Redesigning a minibinder against a Vibrio OmpR/PhoB-type domain protein

The target was an OmpR/PhoB-type domain-containing protein from Vibrio, possibly just one domain of it: MECLKSLECFNCIRIKNIEYRFDLQLEKRKNKVIDQRSNRVWSETCLRMLCCLDQTPQGVVLSKNEIVDFVWDGEPISESSLLQLVYCTRRNLADKNIRIISIRGVGYALVEGENAIYVCAN

The starting design was an 80-residue minibinder: GKLTSRLTSGDLIIDIVYEDGKLTVESSSGEDLSEPKSFLEEFAKNKPLIDIAEFAEHSFSEWAIDNDLDELTAEYEIEN

In silico complex, binder last:
Amino acid sequence: MECLKSLECFNCIRIKNIEYRFDLQLEKRKNKVIDQRSNRVWSETCLRMLCCLDQTPQGVVLSKNEIVDFVWDGEPISESSLLQLVYCTRRNLADKNIRIISIRGVGYALVEGENAIYVCAN
Amino acid sequence: GKLTSRLTSGDLIIDIVYEDGKLTVESSSGEDLSEPKSFLEEFAKNKPLIDIAEFAEHSFSEWAIDNDLDELTAEYEIEN
């Protein structure tokens, strides 16, 4: 996996390709990156997590350490921080036709689903 | 406000209460839940109760997966 080292992920060509693939419409307002389709805020770490997952083939598992190294550029981070990142990224993808699945004892994988509608609760 | 949540995987029951900044976690089988509890305590600071309920399900479900258990199902109630 490779980061292009853009100053901001919003301006990165890989993130632009990700917008198309994952049906995101990212817009930057007042130093926040927002998906206009969901009104959810995408942090730099969430964009980096999606970037590293997108660079792996569908269903291929990315280890926790690989995700941490890519997202935080090799800095030591707590397991709590990774858990929070996974939660926030999943929440930001809740309206999309993709999921982040947990693989016992290994890490996470990105999978695309066939359903058109995720939510029936009101 | 007060959050009460019950998380279930087979015979395992985890009861969570969050009120006035205090988190209580109890299990039906005496499992050591200190790790997912601590992650929830760290997350919960300055969060709405609905977010705390959702993260609790997330944190304990990840714990359950790592311990060879089925994914948890959650039922919760929020009292304002």

The site centred on a target helix, where L83, V86 and Y87 offered a largely nonpolar surface among the polar S80 and Q84, the acidic E79 and the basic R90 and R91. Target residues K64, S102, R104, G105 and Y108 extended the site, and the binder met it mainly with two helices. All structures and binding effects described here came from computational prediction, not from laboratory measurement. Each variant was built on the best design so far, called the template, and compared with it.

1. The first variant changed E to K at positions 35 and 57. Binder E35, in the first helix, had sat near the like-charged target E79, while E57 had no steady target contact. Carrying both substitutions, the binder was predicted to attach more firmly, and it became the template. K35 formed a salt bridge with E79, although binder D51 lost its bridge to target R91 and binder E54 its hydrogen bond to target Y87. Turning repulsion into attraction probably helped, but neither substitution was tested alone.

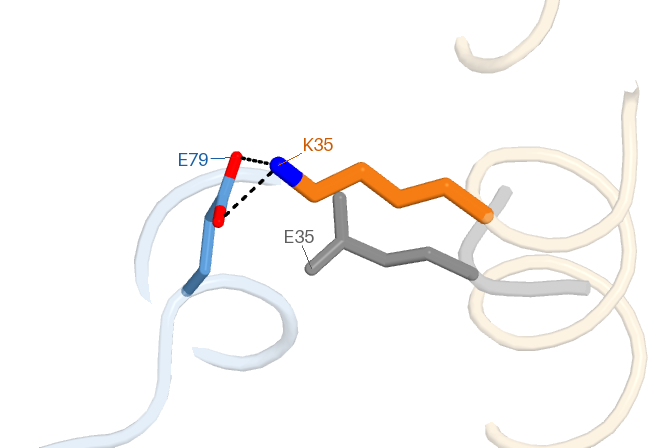
E to K at position 35 beside target E79, with the old side chain gray, the new one orange and target residues blue. Each close-up shows one of several predicted models, with close polar atoms joined by dashes; only those that persist from model to model count as bonds in the text.

2. Next came F to I at position 39 and D to K at position 70. F39 had rested against target E79, S80 and L83, whereas loop residue D70 had no lasting contact. With these in place, the modelled binder plausibly bound worse, and the template stayed. I39 no longer reached E79, binder F55 and H58 lost contact with L83, and binder I65 with target S102. The smaller, branched side chain may have shifted the fit, though K70 could share the blame.

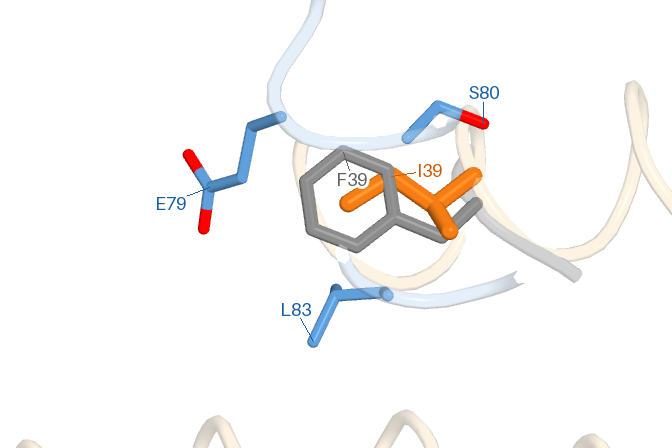
F to I at position 39, with target E79, S80 and L83.

3. This variant combined F to M at position 55 with D to M at position 70. F55, in the second helix, had covered target L83, Q84 and Y87. Due to the pair, the predicted interaction was severely undermined, and both were dropped. The binder could not be placed reliably on the target, so losing the aromatic ring was only a possible explanation.

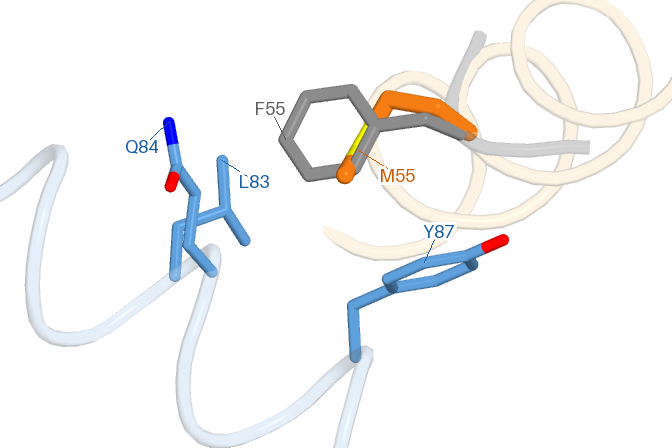
F to M at position 55, with target L83, Q84 and Y87.

4. F to W at position 55 came with D to W at position 68. F55 had lain against the target helix, and loop residue D68 had leaned on target R104 and formed a salt bridge with it. Carrying two new tryptophans, the binder was expected to attach far less firmly, so neither was kept. Both retained their neighbours, but the salt bridge vanished, as did the hydrogen bond from binder H58 to target R90. Extra bulk or the lost charge may have been responsible.

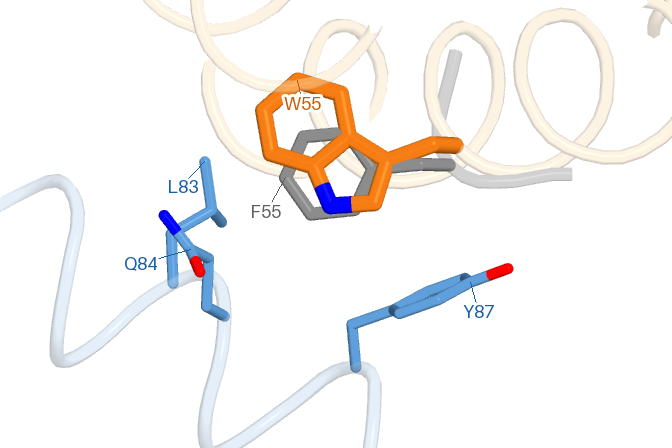
F to W at position 55, with target L83, Q84 and Y87.

5. A single substitution changed D to E at position 66, where the template's aspartate only grazed target K64, R104 and G105. With glutamate in place, the modelled binder plausibly bound better, and it became the template. E66 made a salt bridge with K64, lay against R104 with a backbone hydrogen bond to it, and hydrogen-bonded to the backbone of G105. One extra methylene apparently brought the same charge within reach of these partners.

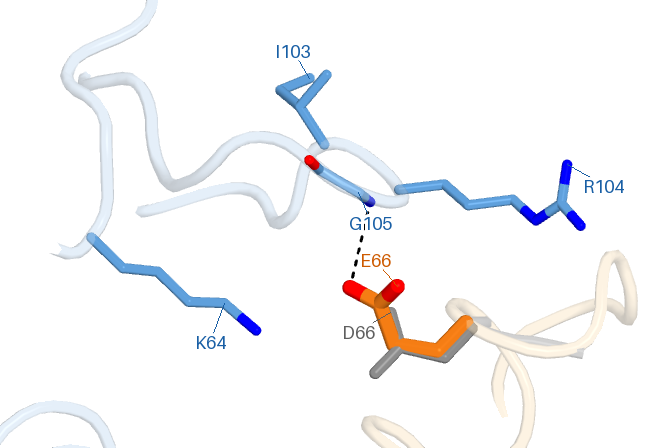
D to E at position 66, with target K64, I103, R104 and G105.

6. Two loop residues changed, D to G at position 68 and L to I at position 72. D68 now rested on target R104 without a salt bridge, and L72 had no steady contact. The substitutions left the predicted interaction essentially undisturbed, and the template stayed. G68 scarcely reached R104, which suggested that this contact was dispensable.

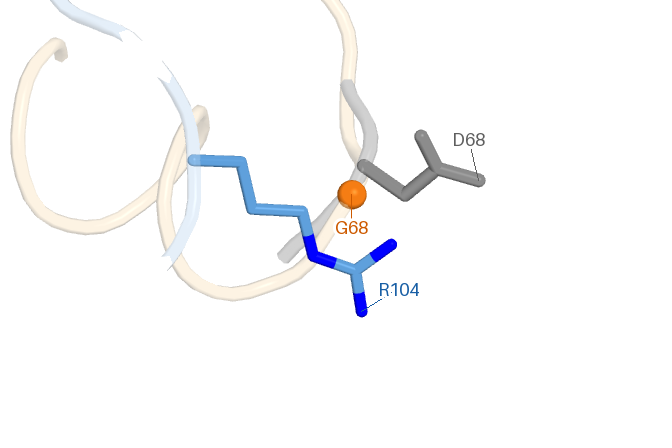
D to G at position 68, with target R104.

7. This variant changed F to M at position 43, whose ring had pressed against target Q84 and Y87. Carrying methionine, the binder was predicted to attach far less firmly, and F43 was retained. M43 touched Y87 but not Q84. A flexible chain probably could not replace a broad, rigid ring spanning both residues.

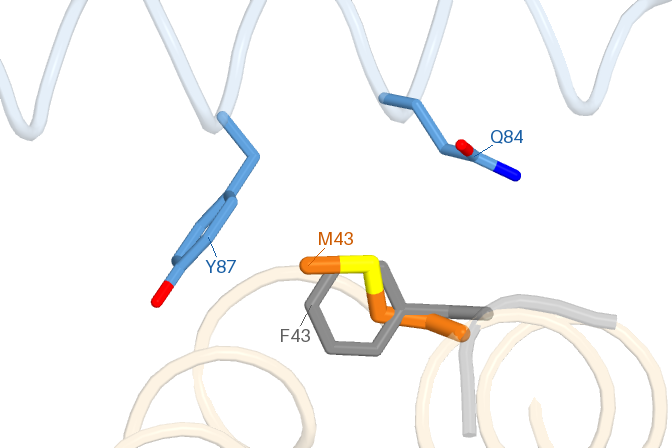
F to M at position 43, with target Q84 and Y87.

8. H to N at position 58 was paired with E to D at position 66. H58 had nestled among target L83, V86, Y87 and R90, hydrogen-bonding to R90 and the L83 backbone, while E66 had engaged target K64, R104 and G105. With both in place, computed binding was much worse, and the pair was discarded. N58 kept only the Y87 contact and the R90 hydrogen bond, and D66 merely brushed K64 and G105. Both smaller side chains seemed to fall short of their partners.

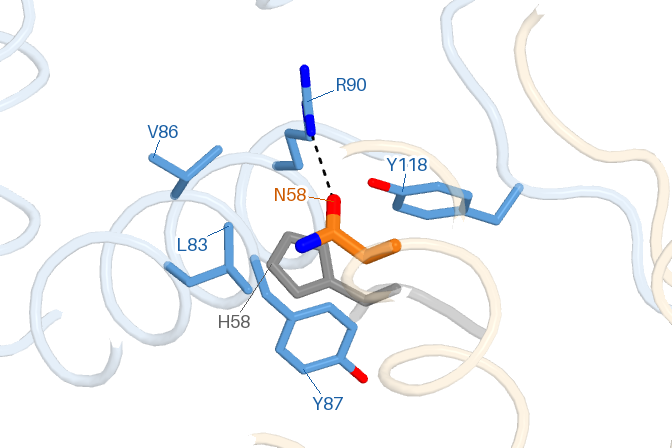
H to N at position 58, with target L83, V86, Y87, R90 and Y118.

9. Here the substitutions were F to H at position 39 and S to A at position 59. F39 had contacted target E79, S80 and L83, and S59 had just skimmed L83. The predicted interaction was largely undisturbed, so the template remained. H39 kept S80 and L83, and A59 stayed marginal. Histidine's flat ring seemed an adequate stand-in for phenylalanine.

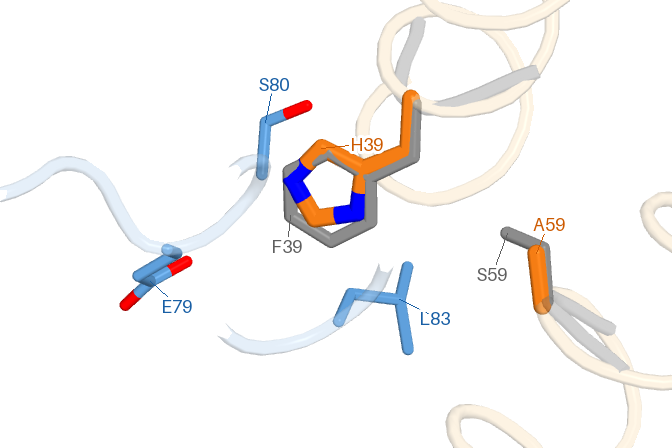
F to H at position 39 and S to A at position 59, with target E79, S80 and L83.

10. H to Y at position 58 replaced the residue that linked target R90 and the L83 backbone. Carrying tyrosine, the binder was expected to hold on far less firmly, and H58 stayed. Y58 kept the backbone hydrogen bond but lost the one to R90 and the contact with target V86. Binder F55, E62 and I65 also lost contacts, suggesting that the larger ring disturbed the seating of the second helix.

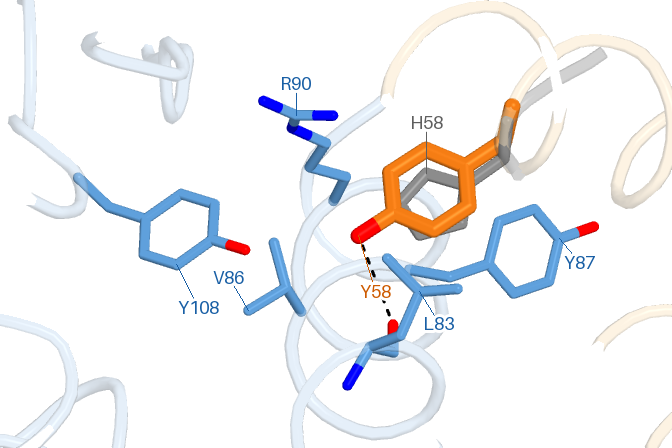
H to Y at position 58, with target L83, V86, Y87, R90 and Y108.

11. D to G at position 68 was then tried alone, removing the side chain that lay against target R104. With glycine there, the modelled binder plausibly bound about as well, and the template was unchanged. G68 made only glancing contact, so the aspartate apparently added little, perhaps because binder E66 already engaged R104.

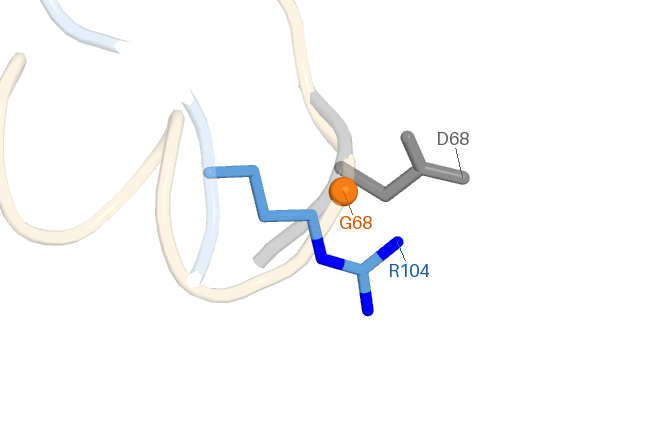
D to G at position 68, with target R104.

12. T to I at position 8 accompanied D to G at position 68. T8, in a strand, had no steady target contact, while D68 had touched target R104. The computed interaction was about as strong as before, and neither was adopted. I8 found no partner and G68 hardly met R104, consistent with both positions being peripheral.

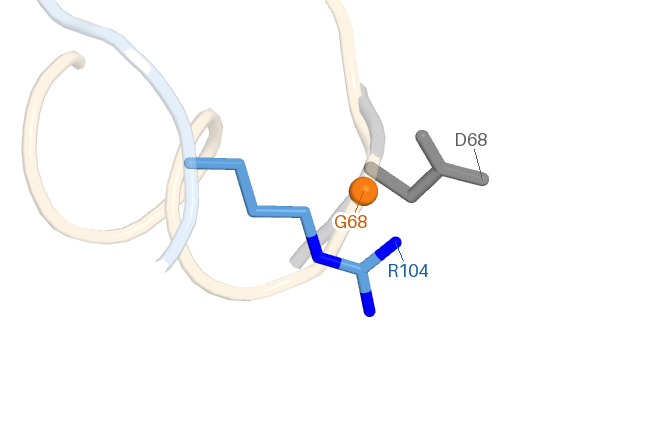
D to G at position 68, beside target R104.

13. H to F at position 58 exchanged the ring that hydrogen-bonded to target L83 and R90 for a nonpolar one. Carrying it, the binder was predicted to attach far less firmly, and the variant was set aside. F58 touched the same target residues but made neither hydrogen bond, and binder E62 lost its salt bridge with R90. Alongside the asparagine and tyrosine variants, this suggested that histidine's size and polar nitrogens both mattered.

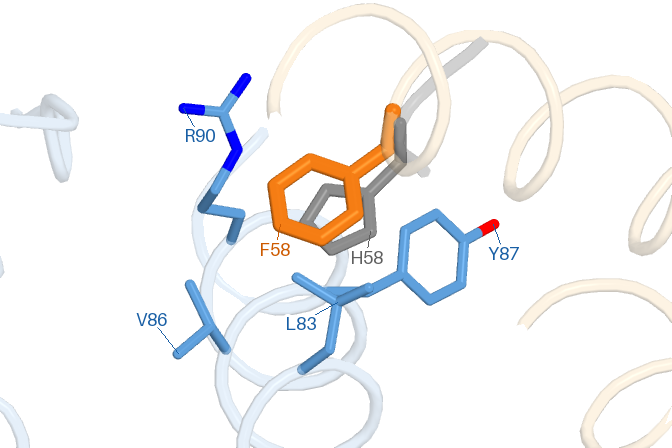
H to F at position 58, with target L83, V86, Y87 and R90.

14. D to E at position 70 lengthened a loop residue with no lasting target contact. With it in place, predicted binding was about the same, and the template stayed. E70 also found no steady partner, so the extra length presumably had nothing to reach.

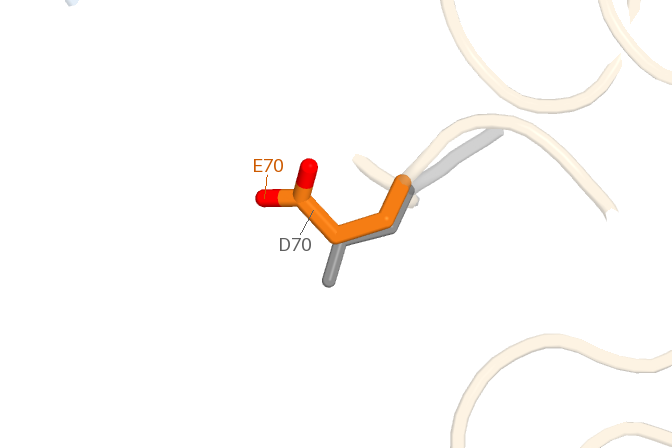
D to E at position 70, with no target residue near enough to draw.

15. F to H at position 39 returned, now with N to E at position 67. F39 had lain against target E79, S80 and L83, and N67 had grazed target R104. Due to the pair, the predicted interaction was reinforced, giving a new template. H39 touched S80 and L83, and E67 still only grazed R104, so the contacts did not explain the gain. Since H39 had brought no gain in variant 9, longer-range attraction between E67 and R104 was one possibility.

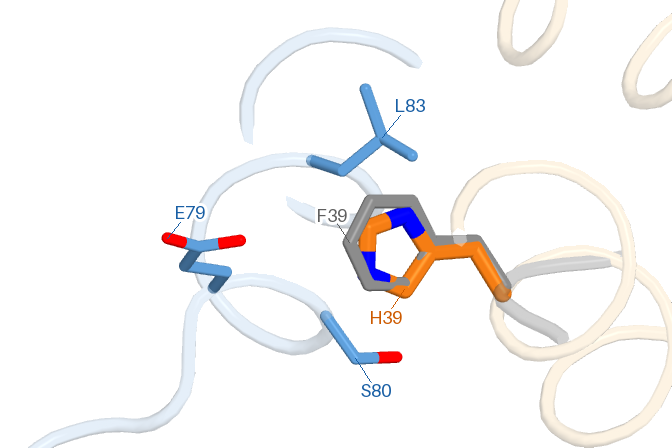
F to H at position 39, with target E79, S80 and L83.

16. This variant changed H to L at position 39 and E to Q at position 42. H39 had touched target S80 and L83, and E42 had hydrogen-bonded to S80. Carrying both, the binder was expected to attach far less firmly, and neither was kept. The new residues made the same contacts, leaving the drop unexplained. Losing the flat ring, the negative charge or both might have mattered.

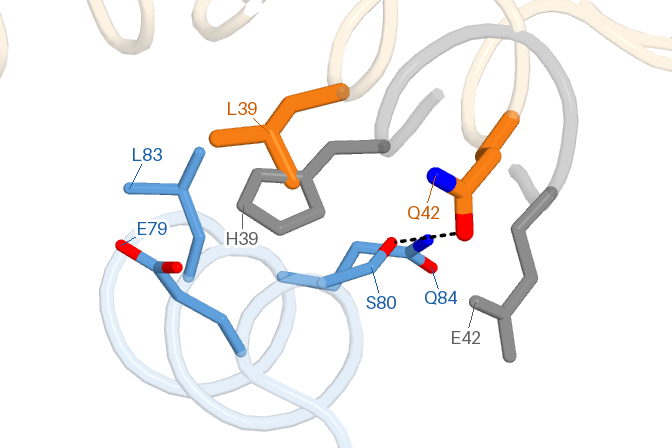
H to L at position 39 and E to Q at position 42, with target E79, S80, L83 and Q84.

17. E to H at position 42 came with E to V at position 62. E42 had bonded to target S80, while E62 had touched target L83, formed a salt bridge with R90 and hydrogen-bonded to S102 and Y108. With both in place, modelled binding was much worse, and the template stayed. H42 only brushed target S80 and Q84, and V62 kept just L83. The lost polar bonds were the likely cause, though the two effects could not be separated.

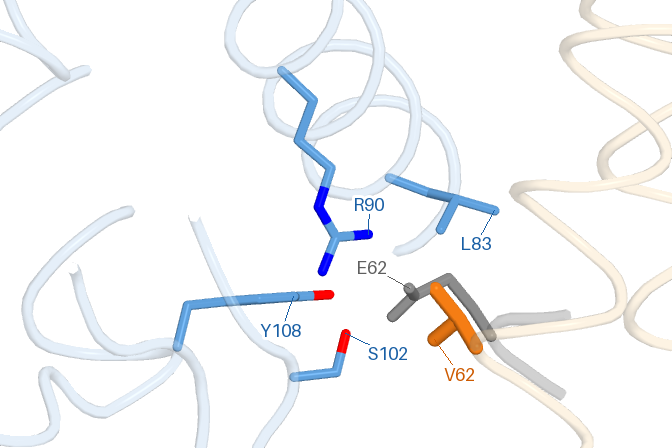
E to V at position 62, with target L83, R90, S102 and Y108.

The best design was variant 15, which carried K35, H39, K57, E66 and E67 and was predicted, with a confident interface, to bind far better than the start: GKLTSRLTSGDLIIDIVYEDGKLTVESSSGEDLSKPKSHLEEFAKNKPLIDIAEFAKHSFSEWAIEEDLDELTAEYEIEN

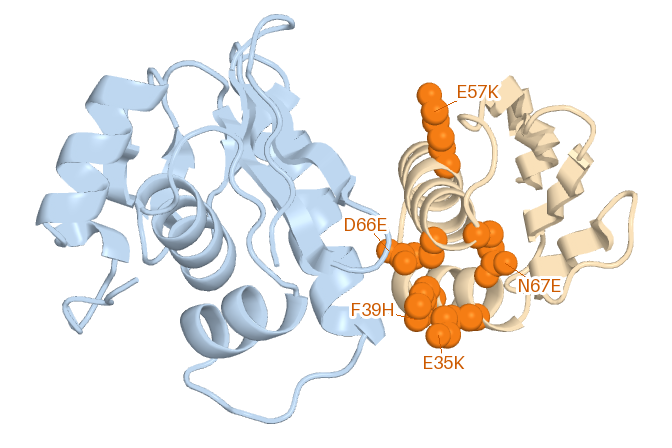
The final complex, with the target pale blue, the binder pale orange and side chains that differ from the start as orange spheres.

The predictions favored a binder with phenylalanines at positions 43 and 55, lying against the target helix around Q84 and Y87. Beside them they favored histidine at 58, which both fitted its niche and hydrogen-bonded to target L83 and R90. A flat ring, F or H, seemed to suit binder position 39.

Around that core, the favored side chains complemented the target's polar groups. Binder K35 faced target E79, binder E42 bonded to target S80, and binder E62 joined target R90, S102 and Y108. Binder I65 rested on target S102 and R104, while position 66 needed glutamate's length to engage target K64 and G105.

The predictions argued against methionine at 43, larger rings at 58 and aspartate at 66. With less certainty, because the substitutions came in pairs, they also disfavored aliphatic residues at 39, methionine or tryptophan at 55, and removing the acids at 42 and 62.